Biochemist: The target is UPF0102 protein GLO73106DRAFT_00008350, from unclassified Gloeocapsa.

Target sequence: MDSIGELGEKFVAQCLENKGWKILHHRWYCPWGEIDLIAYSQLLGDQIAFIEVKTRRKYNWDLNGLLAITPSKQAKLWKTAATFLSQYPELADHPCRFDVALVTYTPGYQFTLQEYLEAAFQ

Starting minibinder sequence: MDLKILLAFLKMLRRSKMSAEEIVRRVEVQLKEIDKSTLSPEDEKLLREIKKEVEEIKEEAKKR

The two are predicted to dock like this:
């Protein structure tokens, strides 16, 4: 029983896999927060991406501000990512970045990857 | 955040495009938030390692 947000996350995961990424985790949790997707690309130099997925209805969305992550959320995502790497030391020396994906859908759950912002914040 | 996580945090920042000044600032903010009243020997070693890496970052920035 997948929520619309979970379906959007799975759609992004498939998009990333089609581009050669390996999805390491869906919805990774720790006490500090959660990360929607964690992905790895050997082709891009052993790149780790921590991905925030925003899923919205197509006709009711406004792109301004949707891709922005608040400073408070950024701090939580950094803390969560650091916790992940402390638990997976074999990944700790890989380059890391935070990405934001905007997914829109229409009735019948036809998904579109509207925007994908690489290295959206530091 | 415990010291093992802070070391991972520091390593993430060093591999980013972030300036040395900003890396130091962020690490020192997190370091101040850690309760240092009861440090195990492992924690003391981790703290020394973190401080050493911070100093290395500062020295590298001075050399260009």
């Amino acid at each position: 029983m997948d929520s619309i947000g979970e379906l959007g996350e799975k759609f992004v995961a498939q998009c990333l896999e089609n581009k050669g990424w390996k999805i390491l985790h869906h919805r990774w949790y720790c006490p500090w927060g959660e990360i929607d997707l964690i992905a790895y690309s050997q082709l891009l130099g052993d790149q780790i991406a921590f991905i925030e997925v925003k899923t919205r209805r197509k006709y009711n969305w406004d792109l301004n501000g949707l891709l922005a992550i608040t400073p408070s959320k950024q701090a939580k995502l950094w803390k969560t990512a650091a916790t992940f790497l402390s638990q997976y030391p074999e990944l700790a020396d890989h380059p890391c970045r935070f990405d934001v994906a905007l997914v829109t859908y229409t009735p019948g759950y036809q998904f579109t990857l509207q925007e994908y912002l690489e290295a959206a914040f530091q | 955040m415990d010291l093992k996580i802070l070391l991972a945090f520091l390593k993430m920042l060093r591999r980013s495009k972030m300036s040395a000044e900003e890396i130091v600032r962020r690490v020192e903010v997190q370091l101040k938030e850690i309760d240092k009243s009861t440090l195990s020997p492992e924690d003391e070693k981790l703290l020394r390692e973190i401080k050493k890496e911070v100093e290395e970052i500062k020295e590298e920035a001075k050399k260009r």

Structural biologist: Nothing here is measured; every structure and outcome is a computed prediction.

Biochemist: The first trial is Q30→E, in the binder's second helix, where glutamine only grazes target K79. Is affinity expected to increase?

Structural biologist: Yes, a large increase is expected, and this becomes the current lead. E30 forms a salt bridge with K79. Glutamate is shaped much like glutamine, so its negative charge probably makes the difference.

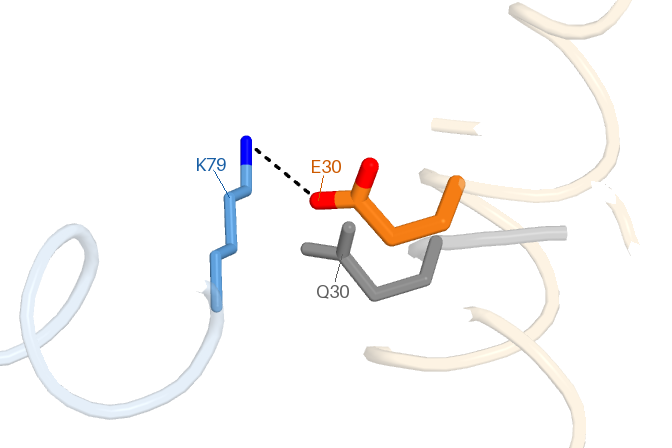
Q30→E beside target K79, with the old side chain gray, the new one orange and target residues blue. Here and below, any dashes link polar atoms that lie close in one sampled model; some don't hold up in repeat predictions, and the text doesn't count them.

Biochemist: Binder loop residue S16 lightly brushes target W78 and Q122. How does S16→N fare against the current lead?

Structural biologist: About equally in the prediction, so it isn't kept. N16 rests against target W78 and C96, hydrogen-bonds to C96's backbone, and uses its own backbone to bond to Q122. Binder R15 gains a salt bridge with target D93, but binder K17 loses its backbone hydrogen bond to Q122. The gains and the loss may offset each other.

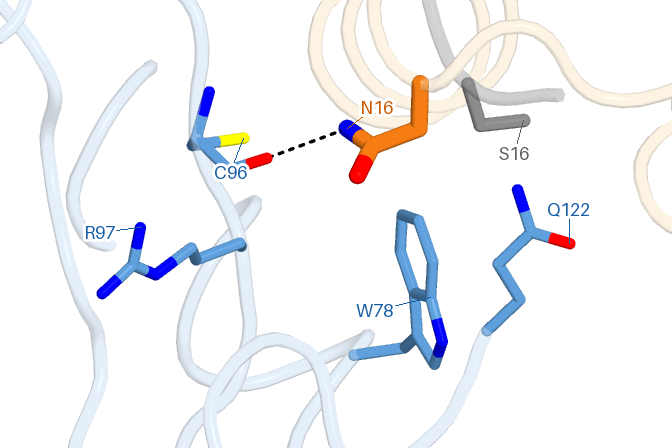
S16→N with target W78, C96, R97 and Q122.

Biochemist: Next is L13→K + M18→L + R26→L + E30→D. Binder L13 lies against target W78, M18 grazes Q122, R26 grazes both, and E30 pairs with K79. Is this likely to hurt the interaction?

Structural biologist: Yes, it likely hurts badly: no reliable bound arrangement emerges. Putting a charge against tryptophan or shortening the acidic side chain could be responsible, but this trial can't separate the mutations.

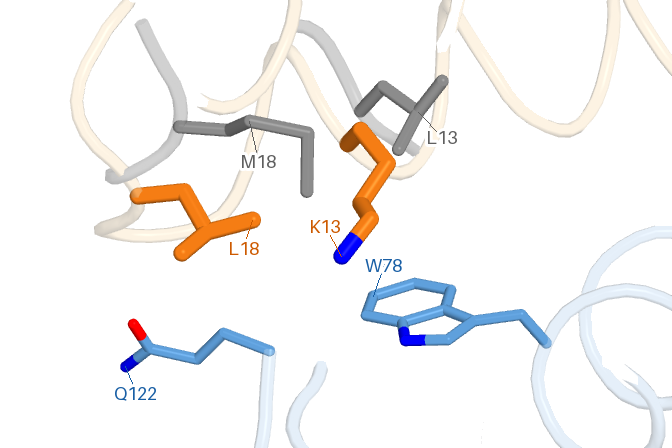
L13→K and M18→L with target W78 and Q122.

Biochemist: Binder M1 contacts target W32 and K79, F9 contacts W78 and A82, K17's backbone bonds to Q122, and M18 skims Q122. Does M1→Q + F9→H + K17→L + M18→K strengthen binding?

Structural biologist: No, predicted binding gets far weaker, and the binder's placement becomes uncertain. Three hydrophobic side chains turn polar, which plausibly weakens packing, though none can be singled out.

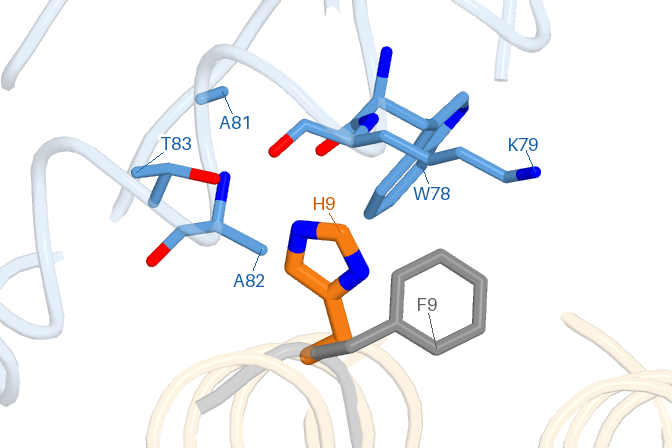
F9→H, with the variant laid onto the earlier design's pose, near target W78, K79, A81, A82 and T83.

Biochemist: I5, in the binder's first helix, sits against target A82 and T83. How does I5→T affect the bound state?

Structural biologist: The modelled bound state is stabilised, making this the current lead. T5 keeps both contacts and adds a hydrogen bond to target S86. Threonine is branched like isoleucine but carries a hydroxyl, which seems to suit this partly polar patch.

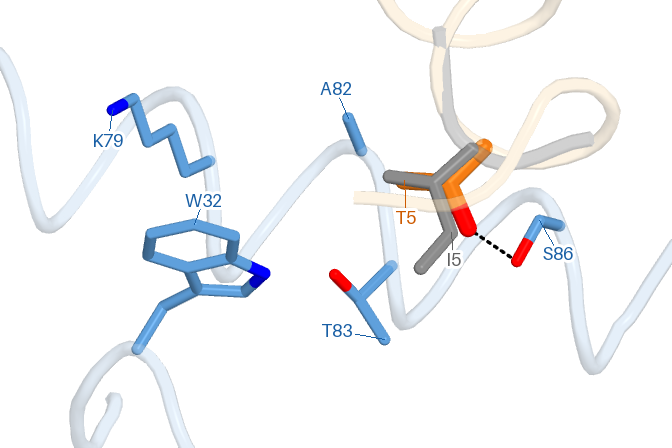
I5→T with target W32, K79, A82, T83 and S86.

Biochemist: R26, in the binder's second helix, now just brushes target W78. Does R26→H favour binding or disfavour it?

Structural biologist: It strongly disfavours predicted binding, leaving no convincing complex. Such a faint contact doesn't explain so large a loss. Arginine's reach or positive charge may matter.

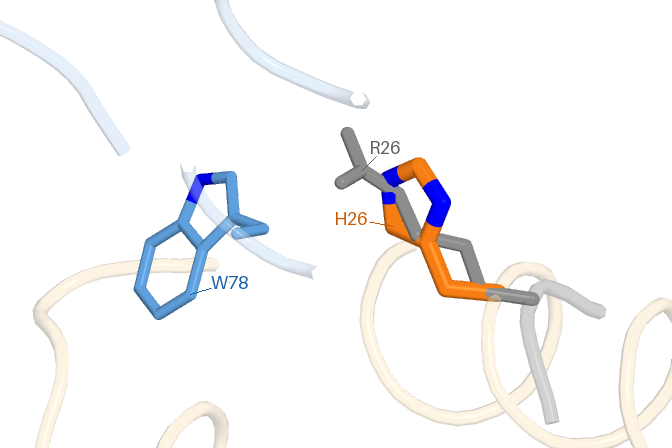
R26→H beside target W78.

Biochemist: Now L13→H + R15→G + K17→R + I50→V. Binder L13 contacts target W78, R15 hydrogen-bonds to A92's backbone, K17 touches and bonds to Q122, and I50 has no lasting target contact. Is higher affinity expected?

Structural biologist: No, a large decrease is expected, with no dependable placement of the binder. A polar ring replacing leucine against W78 is one suspect, but the mutations are confounded.

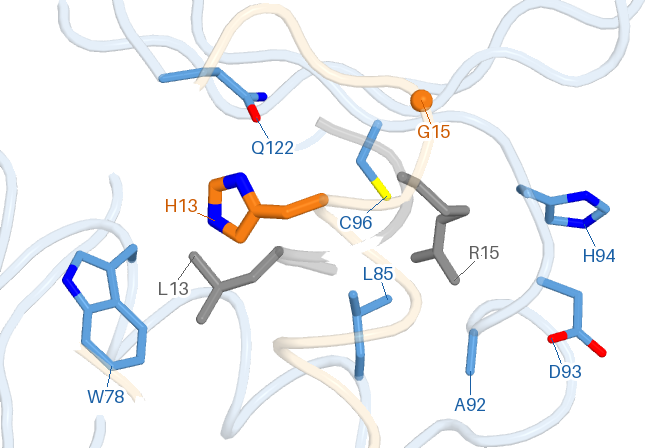
R15→G and L13→H with target W78, L85, A92, D93, H94, C96 and Q122.

Biochemist: Binder M12 nestles among target W78, A81, A82, L85, C96 and F98. F9 touches W78 and A82, while K17 and M18 lie by Q122. How does F9→Y + M12→Y + K17→Y + M18→H fare?

Structural biologist: Far worse in the prediction, which settles on no clear complex. A rigid, hydroxyl-tipped tyrosine may not fit the hydrophobic pocket that flexible methionine fills, although the other mutations could contribute.

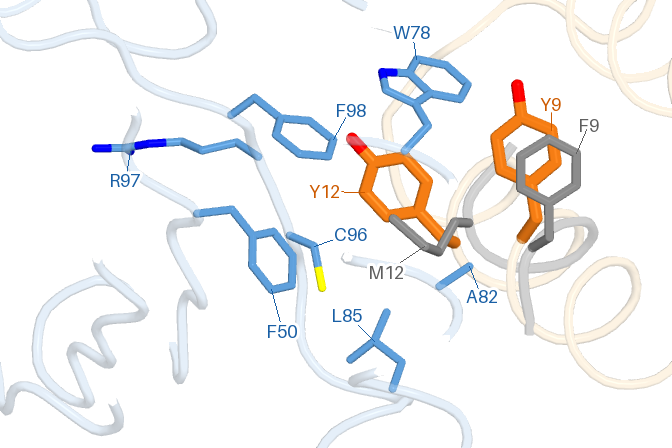
M12→Y and F9→Y with target F50, W78, A82, L85, C96, R97 and F98.

Biochemist: Binder E30 has its salt bridge with target K79. Is E30→D alone likely to hurt?

Structural biologist: Yes, it likely hurts greatly, and the binder has no well-defined position. Aspartate keeps the charge but is one carbon shorter, so reach appears to matter too. This mutation could by itself account for the earlier loss in the combination containing it.

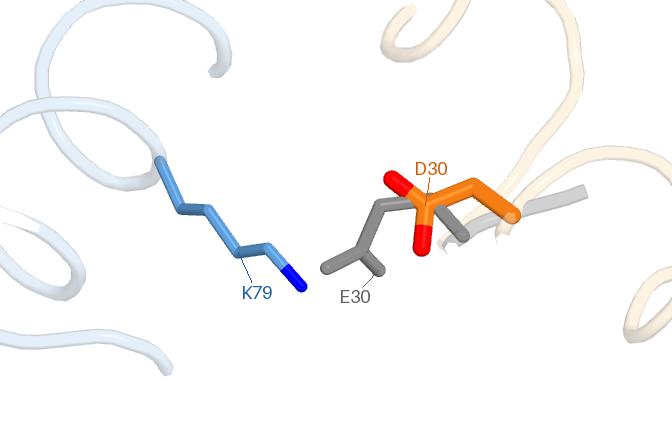
E30→D beside target K79.

Biochemist: L13, in the binder's first helix, leans on target W78. Does L13→E strengthen binding?

Structural biologist: No, computed binding gets much weaker, without a trustworthy bound structure. Covering a carboxylate with tryptophan would strip away its water and supply no countercharge, probably a poor trade for leucine's nonpolar contact.

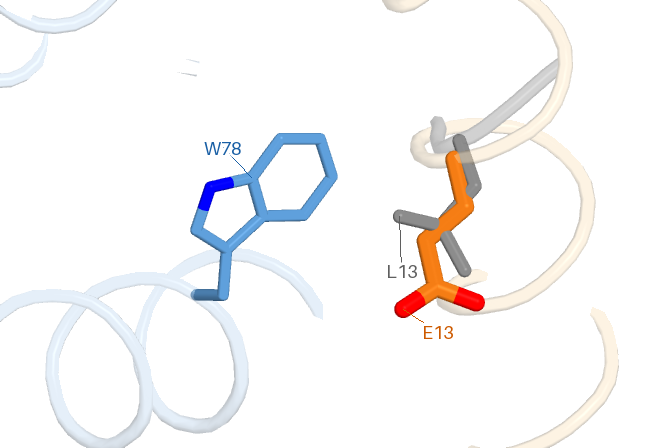
L13→E beside target W78.

Biochemist: At that same contact with target W78, what does L13→F do to the bound state?

Structural biologist: The modelled bound state is severely destabilised, again with no credible arrangement. Being hydrophobic is apparently not enough. Every replacement tried here is more polar or bulkier, suggesting that leucine's shape matters as well.

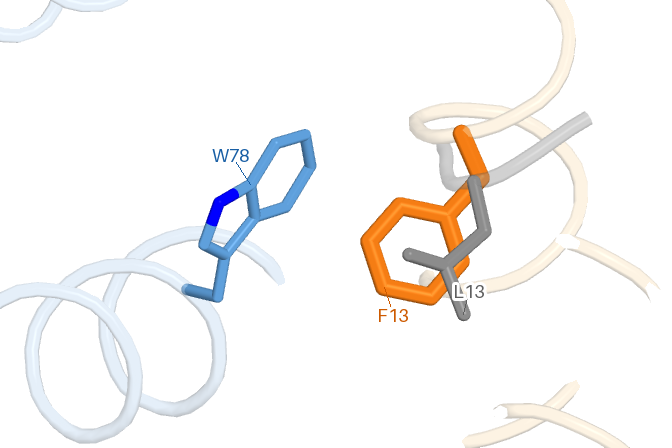
L13→F beside target W78.

Biochemist: Binder R15 hydrogen-bonds to target A92's backbone. P41 and E53, in the third helix, and terminal R64 make no persistent target contacts. Does R15→G + P41→A + E53→M + R64→Q favour binding?

Structural biologist: The prediction says it does, and all four carry into the current lead. None of the new residues steadily touches the target. However, binder A8 gains packing against target A82 and L85, and binder K11 forms a salt bridge with D93, while M1 loses W32. Removing arginine may let the first helix settle differently, but no single mutation can take the credit.

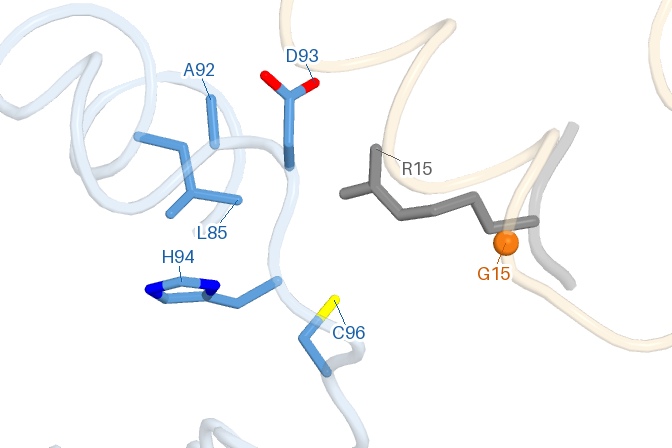
R15→G with target L85, A92, D93, H94 and C96.

Biochemist: E30→Q restores the original residue where the binder pairs with target K79. Is an increase in affinity expected?

Structural biologist: No, a large decrease is expected. Q30 hardly meets K79, and the salt bridge is gone. Together with the aspartate result, this suggests the position needs both charge and length.

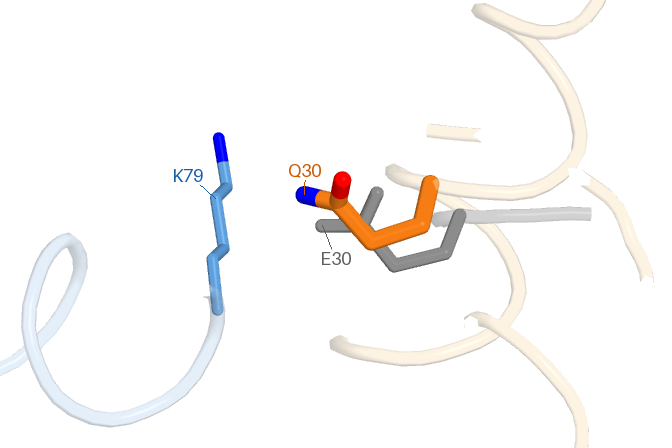
E30→Q beside target K79.

Biochemist: Binder R26 lightly touches target W78 and Q122. How does R26→E fare?

Structural biologist: It is predicted to fare much worse, with no reliable binding geometry. Both glutamate and histidine give up arginine's long, positive side chain. It might help position nearby binder E30, but the target contacts leave the reason open.

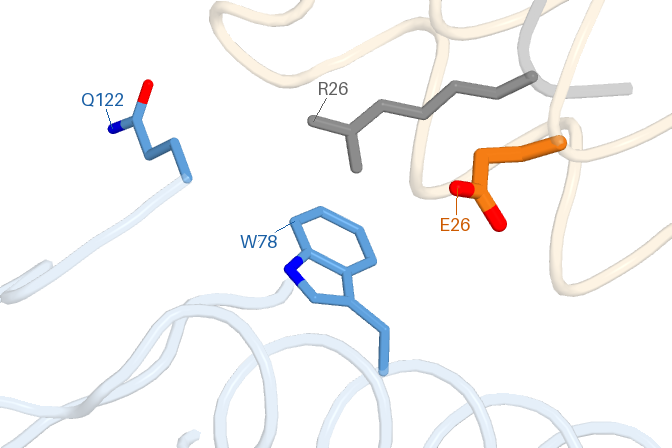
R26→E with target W78 and Q122.

Biochemist: In the binder's loop, S16 now grazes only target Q122. Is S16→T likely to hurt?

Structural biologist: No, it should help, and it becomes the current lead. T16 packs against target W78, and binder M1 regains W32. Asparagine also reached W78 without a benefit, albeit in an earlier design, so threonine's compact shape and methyl group may be what count.

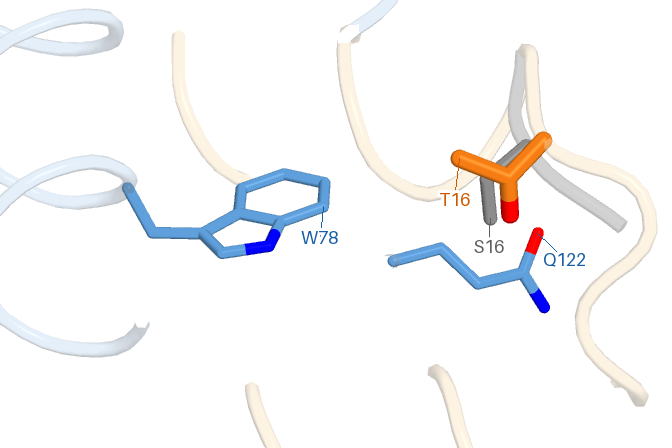
S16→T with target W78 and Q122.

Biochemist: F9, in the binder's first helix, rests on target W78 and A82. Does F9→L strengthen binding?

Structural biologist: No, predicted binding gets weaker, so F9 stays. L9 still touches both residues, but binder M18 loses contact with target Q122. The smaller leucine probably covers this surface less fully than a phenyl ring.

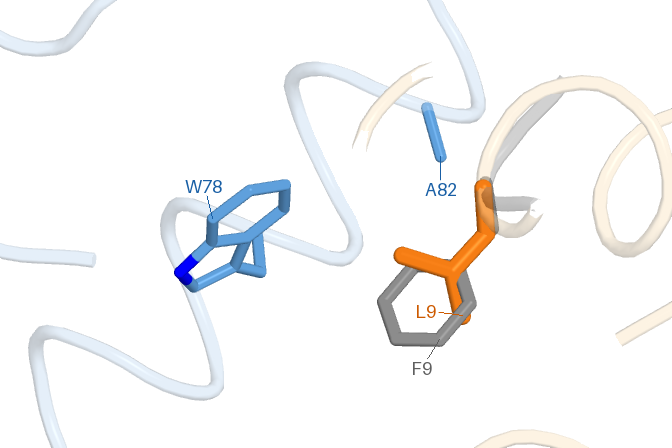
F9→L with target W78 and A82.

Biochemist: Which design is best overall?

Structural biologist: The one carrying I5→T + R15→G + S16→T + Q30→E + P41→A + E53→M + R64→Q. Its interface is confidently modelled, and it is predicted to bind far better than the start.

Final sequence: MDLKTLLAFLKMLRGTKMSAEEIVRRVEVELKEIDKSTLSAEDEKLLREIKKMVEEIKEEAKKQ

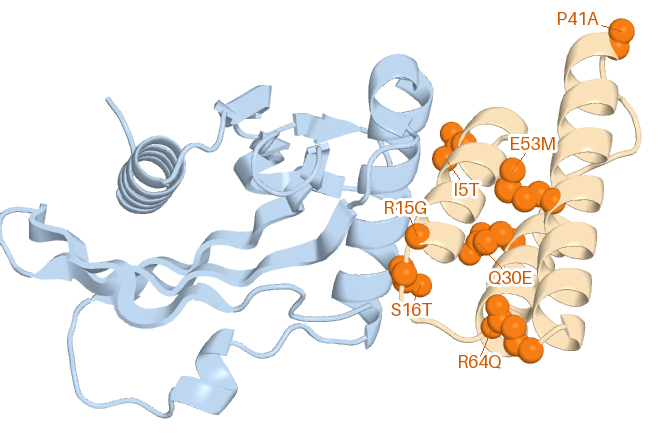
The final complex, with the target pale blue, the binder pale orange and side chains that differ from the start as orange spheres.

Biochemist: What does this target want from a binder?

Structural biologist: The predictions favour a closely fitted hydrophobic face against the target helix running through W78, A82 and L85. Binder F9 and L13 cover W78, with T16 alongside. M12 fills the pocket reaching C96 and F98, though it is never mutated alone.

Around that core, they favour threonine at binder position 5 to hydrogen-bond with target S86, and glutamate at 30 to reach K79. Binder K11 pairs with target D93, and R26 is worth keeping despite its slight contact.

They disfavour charge or extra bulk at binder position 13, shrinking F9 to leucine, putting histidine or glutamate at 26, and shortening or neutralising E30.